# Side-chain preferences of a nanobody against a bacterial spore coat protein

The target was a bacterial spore coat protein.

Target sequence: MSERAKVVAVVQARMSSERLPGKVLMPLAGRPALWHIIERLKRVSQIDEIIIATSDRTDDDPIEALVSWLNTPGVRLFRGSRDDVLSRFYLALAQTEAEVVVRITGDTPLICVEHLERMLTHLLQSDAIGVDGHFARTGLTLGFGSEAYRVSALVDAHLLAMRPEEREHVTLFIKERPRVYPVEYLKPDPALCSEFRLTMDYPEDYALLREIYDALYRPGDIVDCRRVLEWLHRRPDLVERNAHCLQRSAR

Starting nanobody, numbered sequentially along the chain: EVQLVESGGGLVQAGGSLRLSCAASGFLVPFFSMGWYRQAPGKQRVVVASISYSGTTDYANSVKGRFTISRDNAKNTVYLQMNSLKPEDTAVYYCARIMRIEGKDYISWGQGTQVTVSS

Predicted complex (target, then binder):
């Protein structure tokens, strides 16, 4: 019997998006964006289970269809509140014995497996409550990042957070209280850092990601983040296409 | 880019059959609701058949029992089998991808294919 902490990835996904309705199902190299996120997470050896957490509204039934179509061991669906995303995480995890949760958003089809593995290794070997790899505090390329927390902190957040933005943004309650919940901002390898925008919120973002996937994706493998950056440094014509798009606050 | 390309229209005598095809690109058909609409000269475009992402079908009363919508997920294609055709079925037929999000319908249309049923 393994004595190591159980790690569960929870991918929050909805069909609704202000600028890209249905974005989680938009194809990259012939497969939905959410499919690529799942395939990339499957390469993280520390992750014991992947839960796709979507709403219980009929709008999101296509996400259920995708998860059923995948028919993949270790990947399952949870449906809960549309707007109280924190409760959706809490209730999804309550069905598990997870001690660590990885939070994944549905707009990162190039999530960096390498950096996530380093984050989980660090978290599992330390007293940290969480590790955050997002661009804002670490400089890791926007769209490569994720975050991981001890489930005990997420339970506290679920029980104590009263503000709507704390319920929507899942980990905001924890990150606003660093003296109670020490969260570390793990420095990435400089080769994984750039000013490129590789998240998927605008039509221009999707167009760029489609070019990347068409050029670099090969069936049976995942796109390598280092090769993406090397390739894009030679393609300023593509990088410019979404350079004016603004990143929304994570509040 | 989302594209829907209809084919299979034409002239047919009353009582005959046609099969319309809709080849989709830029999205994966199994994850969306798809529909066939038609527009007769001087009339509004109306739904005749739909198939949901789960495979549930629905039909306008005027075509029930005569028309069958289906899909081939491997070919990313939607079909409309039209049997026992009547002159009233004469119209331009459009394939559509339908998303319903927060009460709004997001519909992508094909170019249309003419079906003419002669008596």
């Amino acid at each position: 019997m393994s004595e190591r902490a159980k790690v569960v990835a929870v991918v929050q996904a909805r069909m609704s998006s202000e600028r890209l309705p249905g974005k989680v199902l938009m194809p990259l190299a012939g497969r939905p964006a959410l499919w690529h996120i799942i395939e990339r997470l499957k390469r993280v050896s520390q992750i014991d289970e992947i839960i796709i957490a979507t709403s219980d509204r009929t709008d999101d039934d296509p996400i259920e269809a995708l998860v059923s179509w995948l028919n993949t061991p270790g990947v399952r669906l949870f449906r809960g509140s549309r707007d109280d995303v924190l409760s959706r995480f809490y209730l999804a995890l309550a069905q598990t014995e997870a001690e660590v949760v990885v939070r994944i958003t549905g707009d990162t089809p190039l999530i960096c497996v390498e950096h996530l593995e380093r984050m989980l290794t660090h978290l599992l070997q330390s007293d940290a409550i969480g590790v955050d790899g997002h661009f804002a505090r670490t400089g890791l390329t926007l769209g490569f990042g994720s975050e991981a927390y001890r489930v005990s902190a997420l339970v506290d957040a679920h029980l104590l957070a009263m503000r709507p933005e704390e319920r929507e943004h899942v980990t905001l309650f924890i990150k606003e209280r660093p003296r109670v919940y020490p969260v570390e901002y793990l420095k990435p390898d400089p080769a994984l850092c750039s000013e490129f925008r590789l998240t998927m919120d605008y039509p221009e973002d999707y167009a760029l990601l489609r070019e990347i996937y068409d050029a670099l994706y090969r069936p049976g493998d995942i796109v390598d983040c280092r090769r993406v950056l090397e390739w894009l440094h030679r393609r300023p014509d593509l990088v410019e296409r979404n350079a004016h798009c603004l990143q929304r606050s994570a509040r | 880019e989302v594209q829907l390309v209809e084919s299979g229209g034409g002239l047919v005598q009353a009582g005959g059959s046609l099969r319309l095809s809709c080849a989709a690109s830029g999205f994966l058909v199994p994850f969306f609701s798809m529909g066939w609409y038609r527009q007769a000269p001087g009339k509004q475009r109306v739904v005749v058949a739909s198939i949901s992402y789960s495979g549930t079908t629905d039909y306008a009363n005027s075509v029930k029992g005569r028309f069958t919508i289906s899909r081939d997920n491997a070919k990313n294609t939607v079909y409309l089998q039209m049997n026992s055709l009547k002159p009233e079925d004469t119209a331009v037929y459009y394939c559509a991808r339908i998303m319903r999000i927060e009460g709004k319908d997001y519909i992508s249309w094909g170019q249309g294919t003419q079906v003419t049923v002669s008596s």

All structures and binding outcomes described here were predicted by computation, and none was measured.

1. F31->H, in the nanobody's CDR1, scored below the starting design, which remained the running best. The phenylalanine had rested against target P32 and the helical residues A65, L66 and W69, whereas the mutant could not be placed reliably on the target. Histidine kept a flat ring but was probably too polar for this hydrophobic patch.

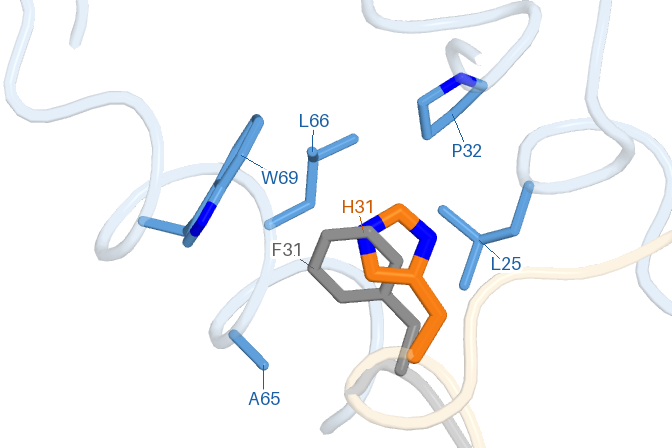
F31->H is laid onto the earlier design's pose, with the old side chain gray, the new one orange and target L25, P32, A65, L66 and W69 blue. Only one of the repeated predictions is pictured each time, with dashes for its possible hydrogen bonds; the text follows the consensus of the predictions, so the two can differ.

2. R100->Q, in CDR3, scored level with the running best and was not kept. Arginine and glutamine each only grazed target D59, so the positive charge seemed to contribute little despite the nearby carboxylate.

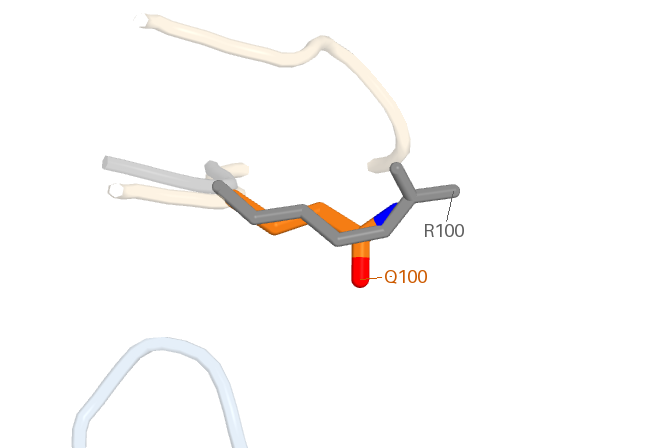
R100->Q is shown with no target residue close enough to be drawn.

3. The CDR1 mutation L28->S was computed to be strongly unfavorable. Leucine had packed against P32 in a target loop, and with serine no dependable binding pose emerged. A short, polar side chain presumably could not replace the nonpolar cover that leucine gave the proline ring.

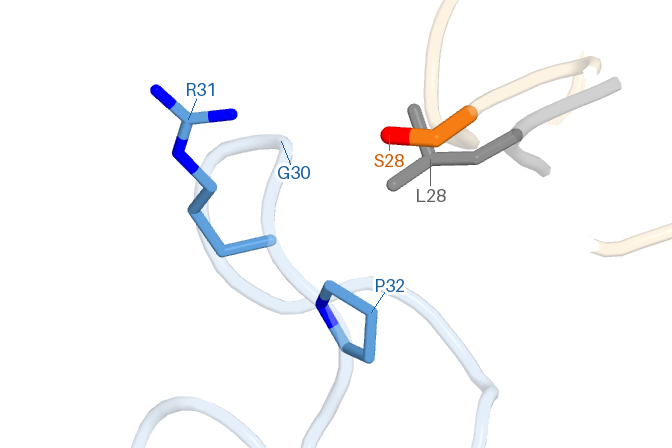
L28->S is shown beside target G30, R31 and P32.

4. F32->L, also in CDR1, was computed to be about neutral, and phenylalanine stayed. Its ring had leaned on target L25, which leucine scarcely reached, and in the mutant the nanobody's F31 also lost its contact with target P32. The design appeared to tolerate both losses.

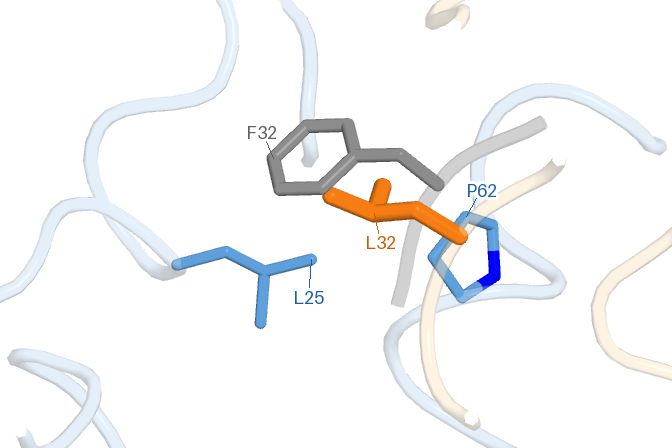
F32->L is shown with target L25 and P62.

5. With I101->V in CDR3, the design scored below the running best. Isoleucine had nestled among the target loop residues M15, S16 and P21, but the placement of the valine mutant was uncertain. Valine has the same beta branch with one carbon fewer, which suggested that the site needed the full reach of isoleucine.

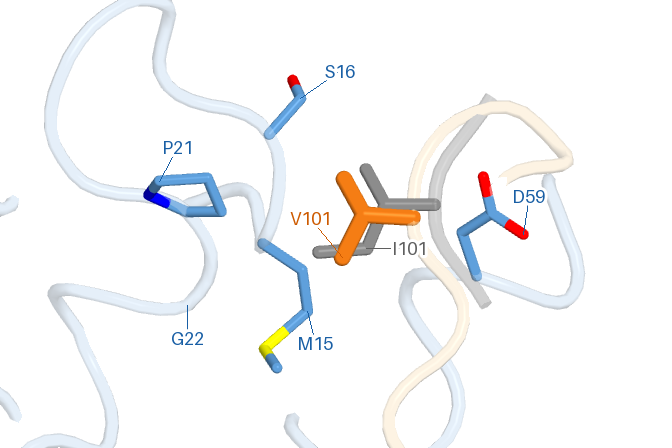
I101->V is shown among target M15, S16, P21, G22 and D59.

6. F31->E scored far below the running best. The packing of phenylalanine against target P32, A65, L66 and W69 gave way to a complex too uncertain to interpret. Burying a carboxylate among nonpolar groups strips it of water without compensation, a likely reason why glutamate fared even worse than histidine.

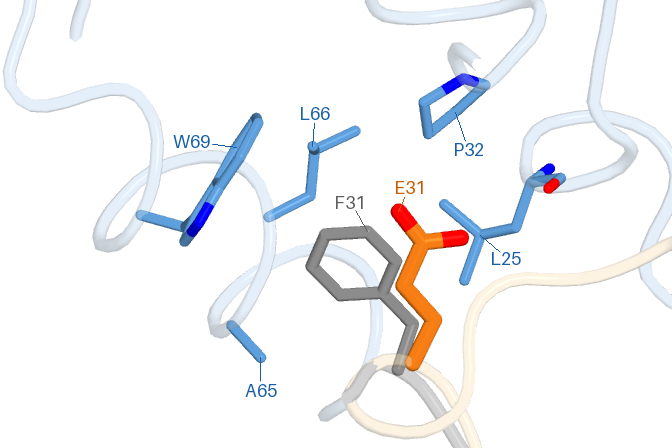
F31->E is laid onto the earlier design's pose beside target L25, P32, A65, L66 and W69.

7. In CDR2, Y53->R was computed to be unfavorable. Tyrosine had lain against target D61 and formed a hydrogen bond with it. Arginine might have been expected to pair with that aspartate, yet no convincing pose resulted. Its long, charged side chain may have been hard to accommodate against the target helix.

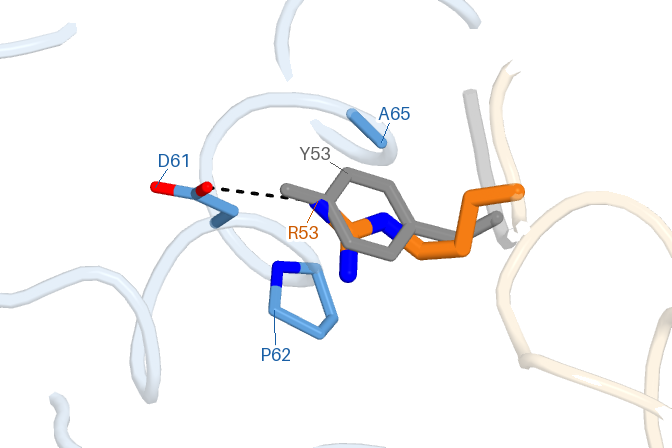
Y53->R is shown near target D61, P62 and A65.

8. The I101->N mutant scored far below the running best. It had no well-defined binding mode to replace the isoleucine contacts with target M15, S16 and P21. Asparagine is not much smaller, but its polar amide was probably a poor partner for methionine and proline.

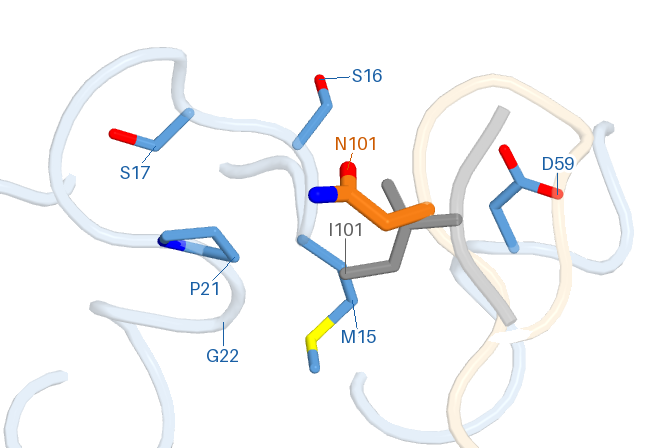
I101->N is shown with target M15, S16, S17, P21, G22 and D59.

9. I101->M was computed to be strongly unfavorable. Methionine preserved the nonpolar character facing target M15, S16 and P21, but the mutant could not be positioned with confidence. Hydrophobicity alone thus seemed insufficient, and a flexible, unbranched chain may have lacked the required shape.

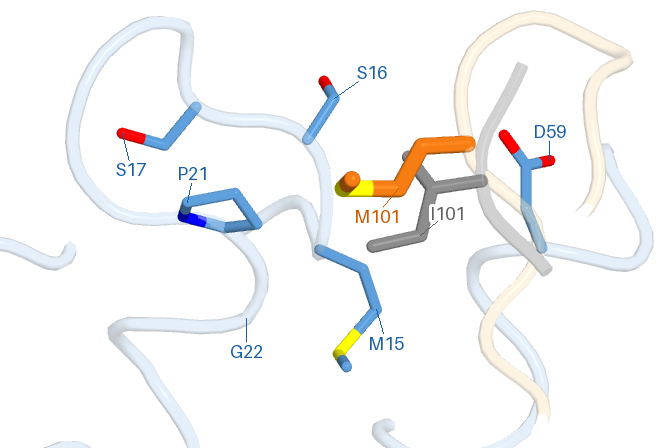
I101->M is shown beside target M15, S16, S17, P21, G22 and D59.

10. The CDR3 mutation D105->E made no appreciable computed difference, so the starting design was still the running best. Neither acid held a persistent contact with the target, consistent with the indifference to an extra methylene group.

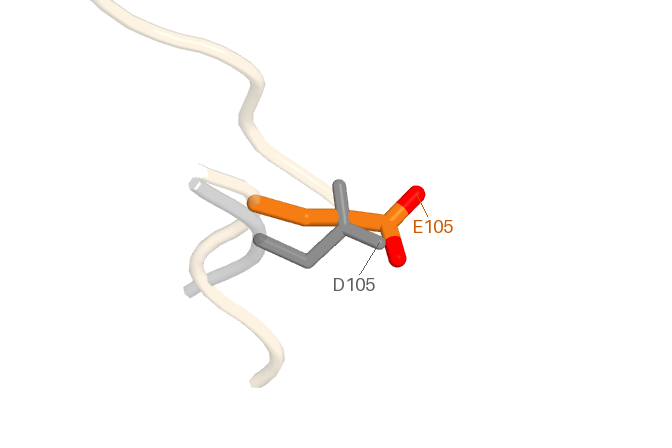
D105->E is shown without target residues, none being near enough to draw.

11. F31->L scored far above the running best and was carried forward. Like phenylalanine, leucine packed against target A65 and L66, but it exchanged target P32 and W69 for L25. Taken with the histidine and glutamate mutants, this suggested that the patch needed a nonpolar residue and accommodated a compact, branched one better than a ring.

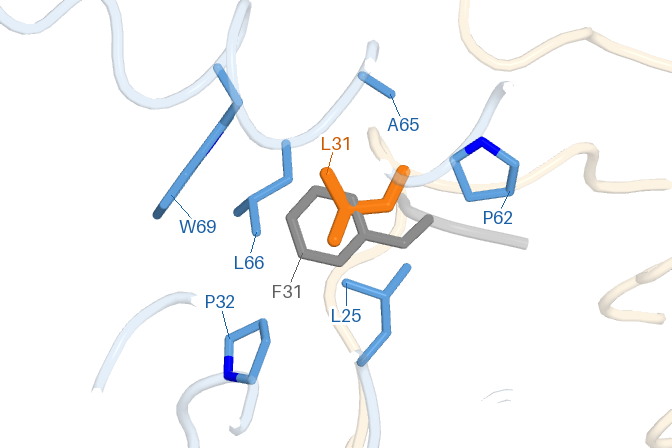
F31->L is shown among target L25, P32, P62, A65, L66 and W69.

12. I101->Y, made in the design carrying L31, was computed to be highly unfavorable. Isoleucine had still sat against target M15, S16 and P21, whereas tyrosine left the complex poorly defined. The aromatic ring was probably too bulky for the space between these loop residues.

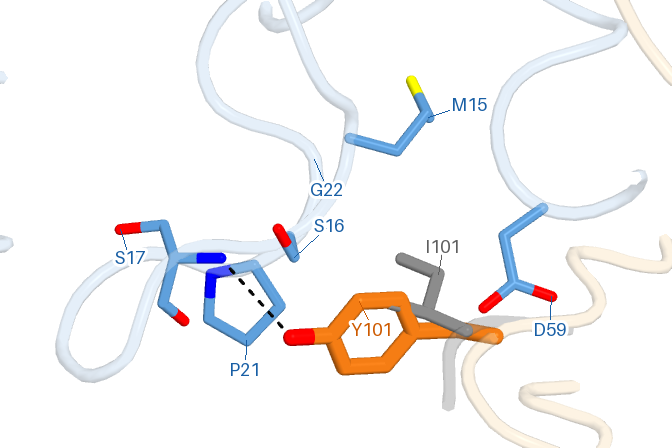
I101->Y is shown with target M15, S16, S17, P21, G22 and D59.

13. With I101->R, the design scored far below the running best. No trustworthy pose remained to compare with the packing of isoleucine on target M15, S16 and P21. Arginine brought both length and charge to a largely nonpolar site, and either could have been responsible.

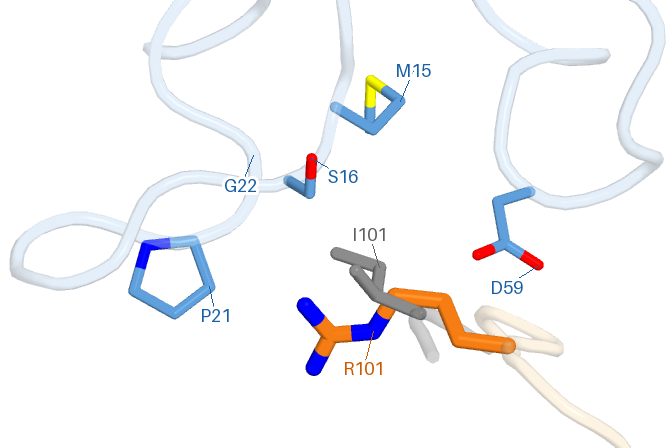
I101->R is laid onto the earlier design's pose near target M15, S16, P21, G22 and D59.

14. Y53->S was computed to be favorable and joined L31 in the running best. In the preceding design, tyrosine had packed against target D61 and A65, without its original hydrogen bond, and serine only brushed those residues. Lighter contact did not itself explain the gain, although the arginine result also fitted the idea that a small residue sat more easily beside this helix.

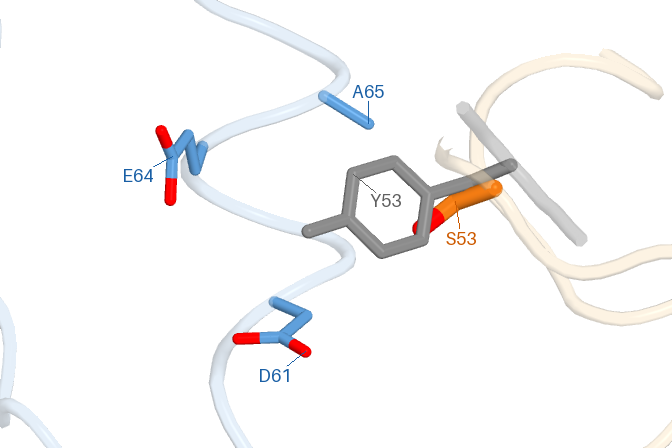
Y53->S is shown beside target D61, E64 and A65.

15. P30->Y, in CDR1, scored below the running best and was set aside. Proline had made only glancing contact with target A65 and W69, while tyrosine both packed against W69 and formed a hydrogen bond with it. These added contacts did not account for the outcome. Possibly the rigidity of proline mattered more, by holding the nanobody's L28 and L31 in position.

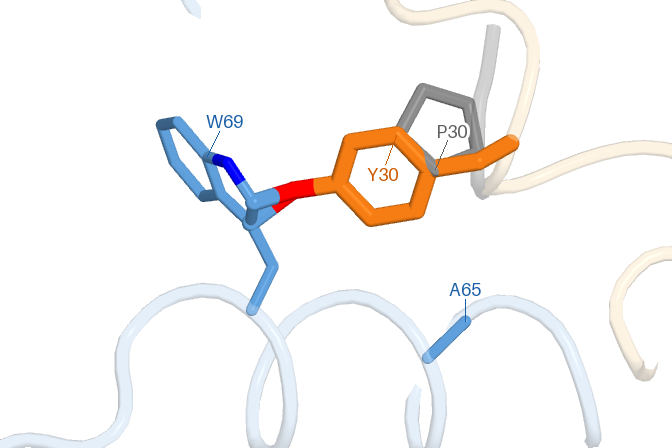
P30->Y is shown with target A65 and W69.

16. G26->P, at the start of CDR1, scored above the running best and was retained alongside L31 and S53. Glycine had hardly reached P27 in a target loop, whereas the new proline packed against it. The added nonpolar contact probably helped, and a stiffer backbone may also have lowered the cost of ordering CDR1.

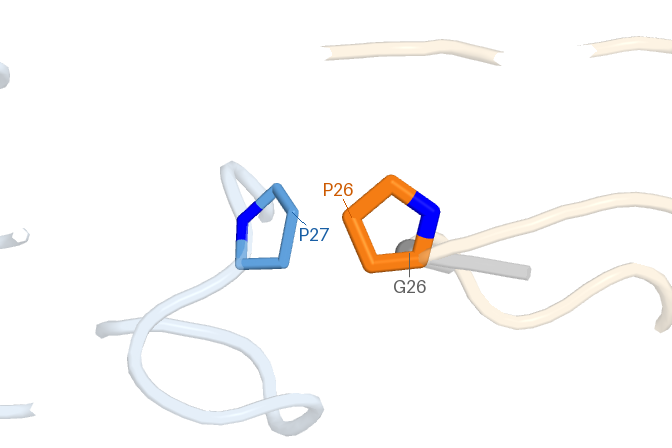
G26->P is shown next to target P27.

17. F32->M was computed to be unfavorable, leaving the running best unchanged. The packing of phenylalanine against target L25 dwindled to a slight touch with methionine. Leucine had loosened the same contact without penalty, so that loss was an incomplete explanation. The flexibility of methionine, or the mutations adopted in the meantime, may have made the difference.

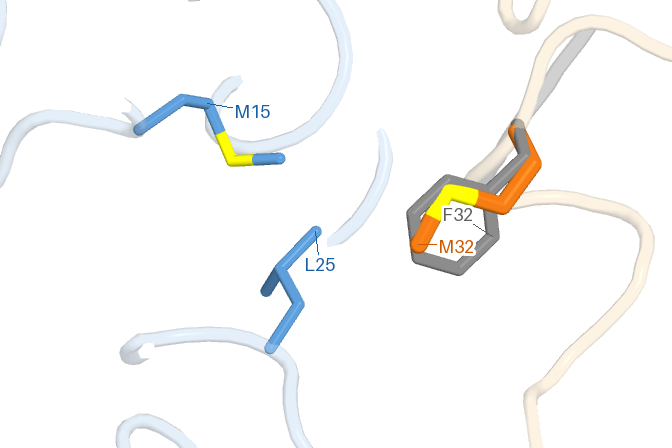
F32->M is shown near target M15 and L25.

The best design of the series carried G26->P/F31->L/Y53->S. It scored far above the starting design, and its interface was predicted with confidence.

Final sequence: EVQLVESGGGLVQAGGSLRLSCAASPFLVPLFSMGWYRQAPGKQRVVVASISSSGTTDYANSVKGRFTISRDNAKNTVYLQMNSLKPEDTAVYYCARIMRIEGKDYISWGQGTQVTVSS

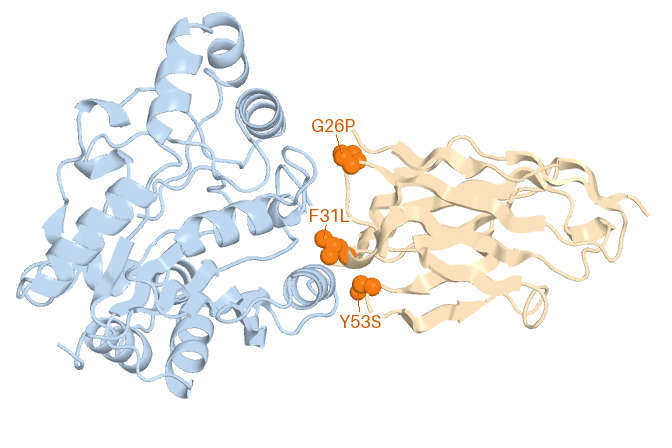
The final complex is shown with the target pale blue, the nanobody pale orange and the side chains that differ from the start as orange spheres.

The predictions favored a binder that met this target with a closely fitted, nonpolar CDR1. Nanobody P26 lay against target P27, L28 against target P32 and W69, L31 against target L25, A65 and L66, and F32 against target L25. Leucine at position 31 gave the largest predicted gain, while polar replacements at 28 or 31 were disfavored. Proline was preferred to tyrosine at 30, and phenylalanine to methionine at 32, where leucine was tolerated in the starting design. In CDR2, position 53 did better with a small serine than with tyrosine or arginine.

In CDR3, the predictions favored isoleucine at 101, against target M15, S16 and P21, over every shorter, unbranched, polar, aromatic or charged replacement tried. Nanobody E102 packed against target S16 and formed a backbone hydrogen bond to target D59 and a salt bridge with target R82, while nanobody Y106 rested on target P21. An acid and an aromatic ring therefore appeared suited to those positions, although neither was varied. The mutations at 100 and 105, which scarcely engaged the target, offered no predicted benefit. Overall, the predictions favored matching side-chain shape to the nonpolar patches and avoiding charge or excess bulk within them.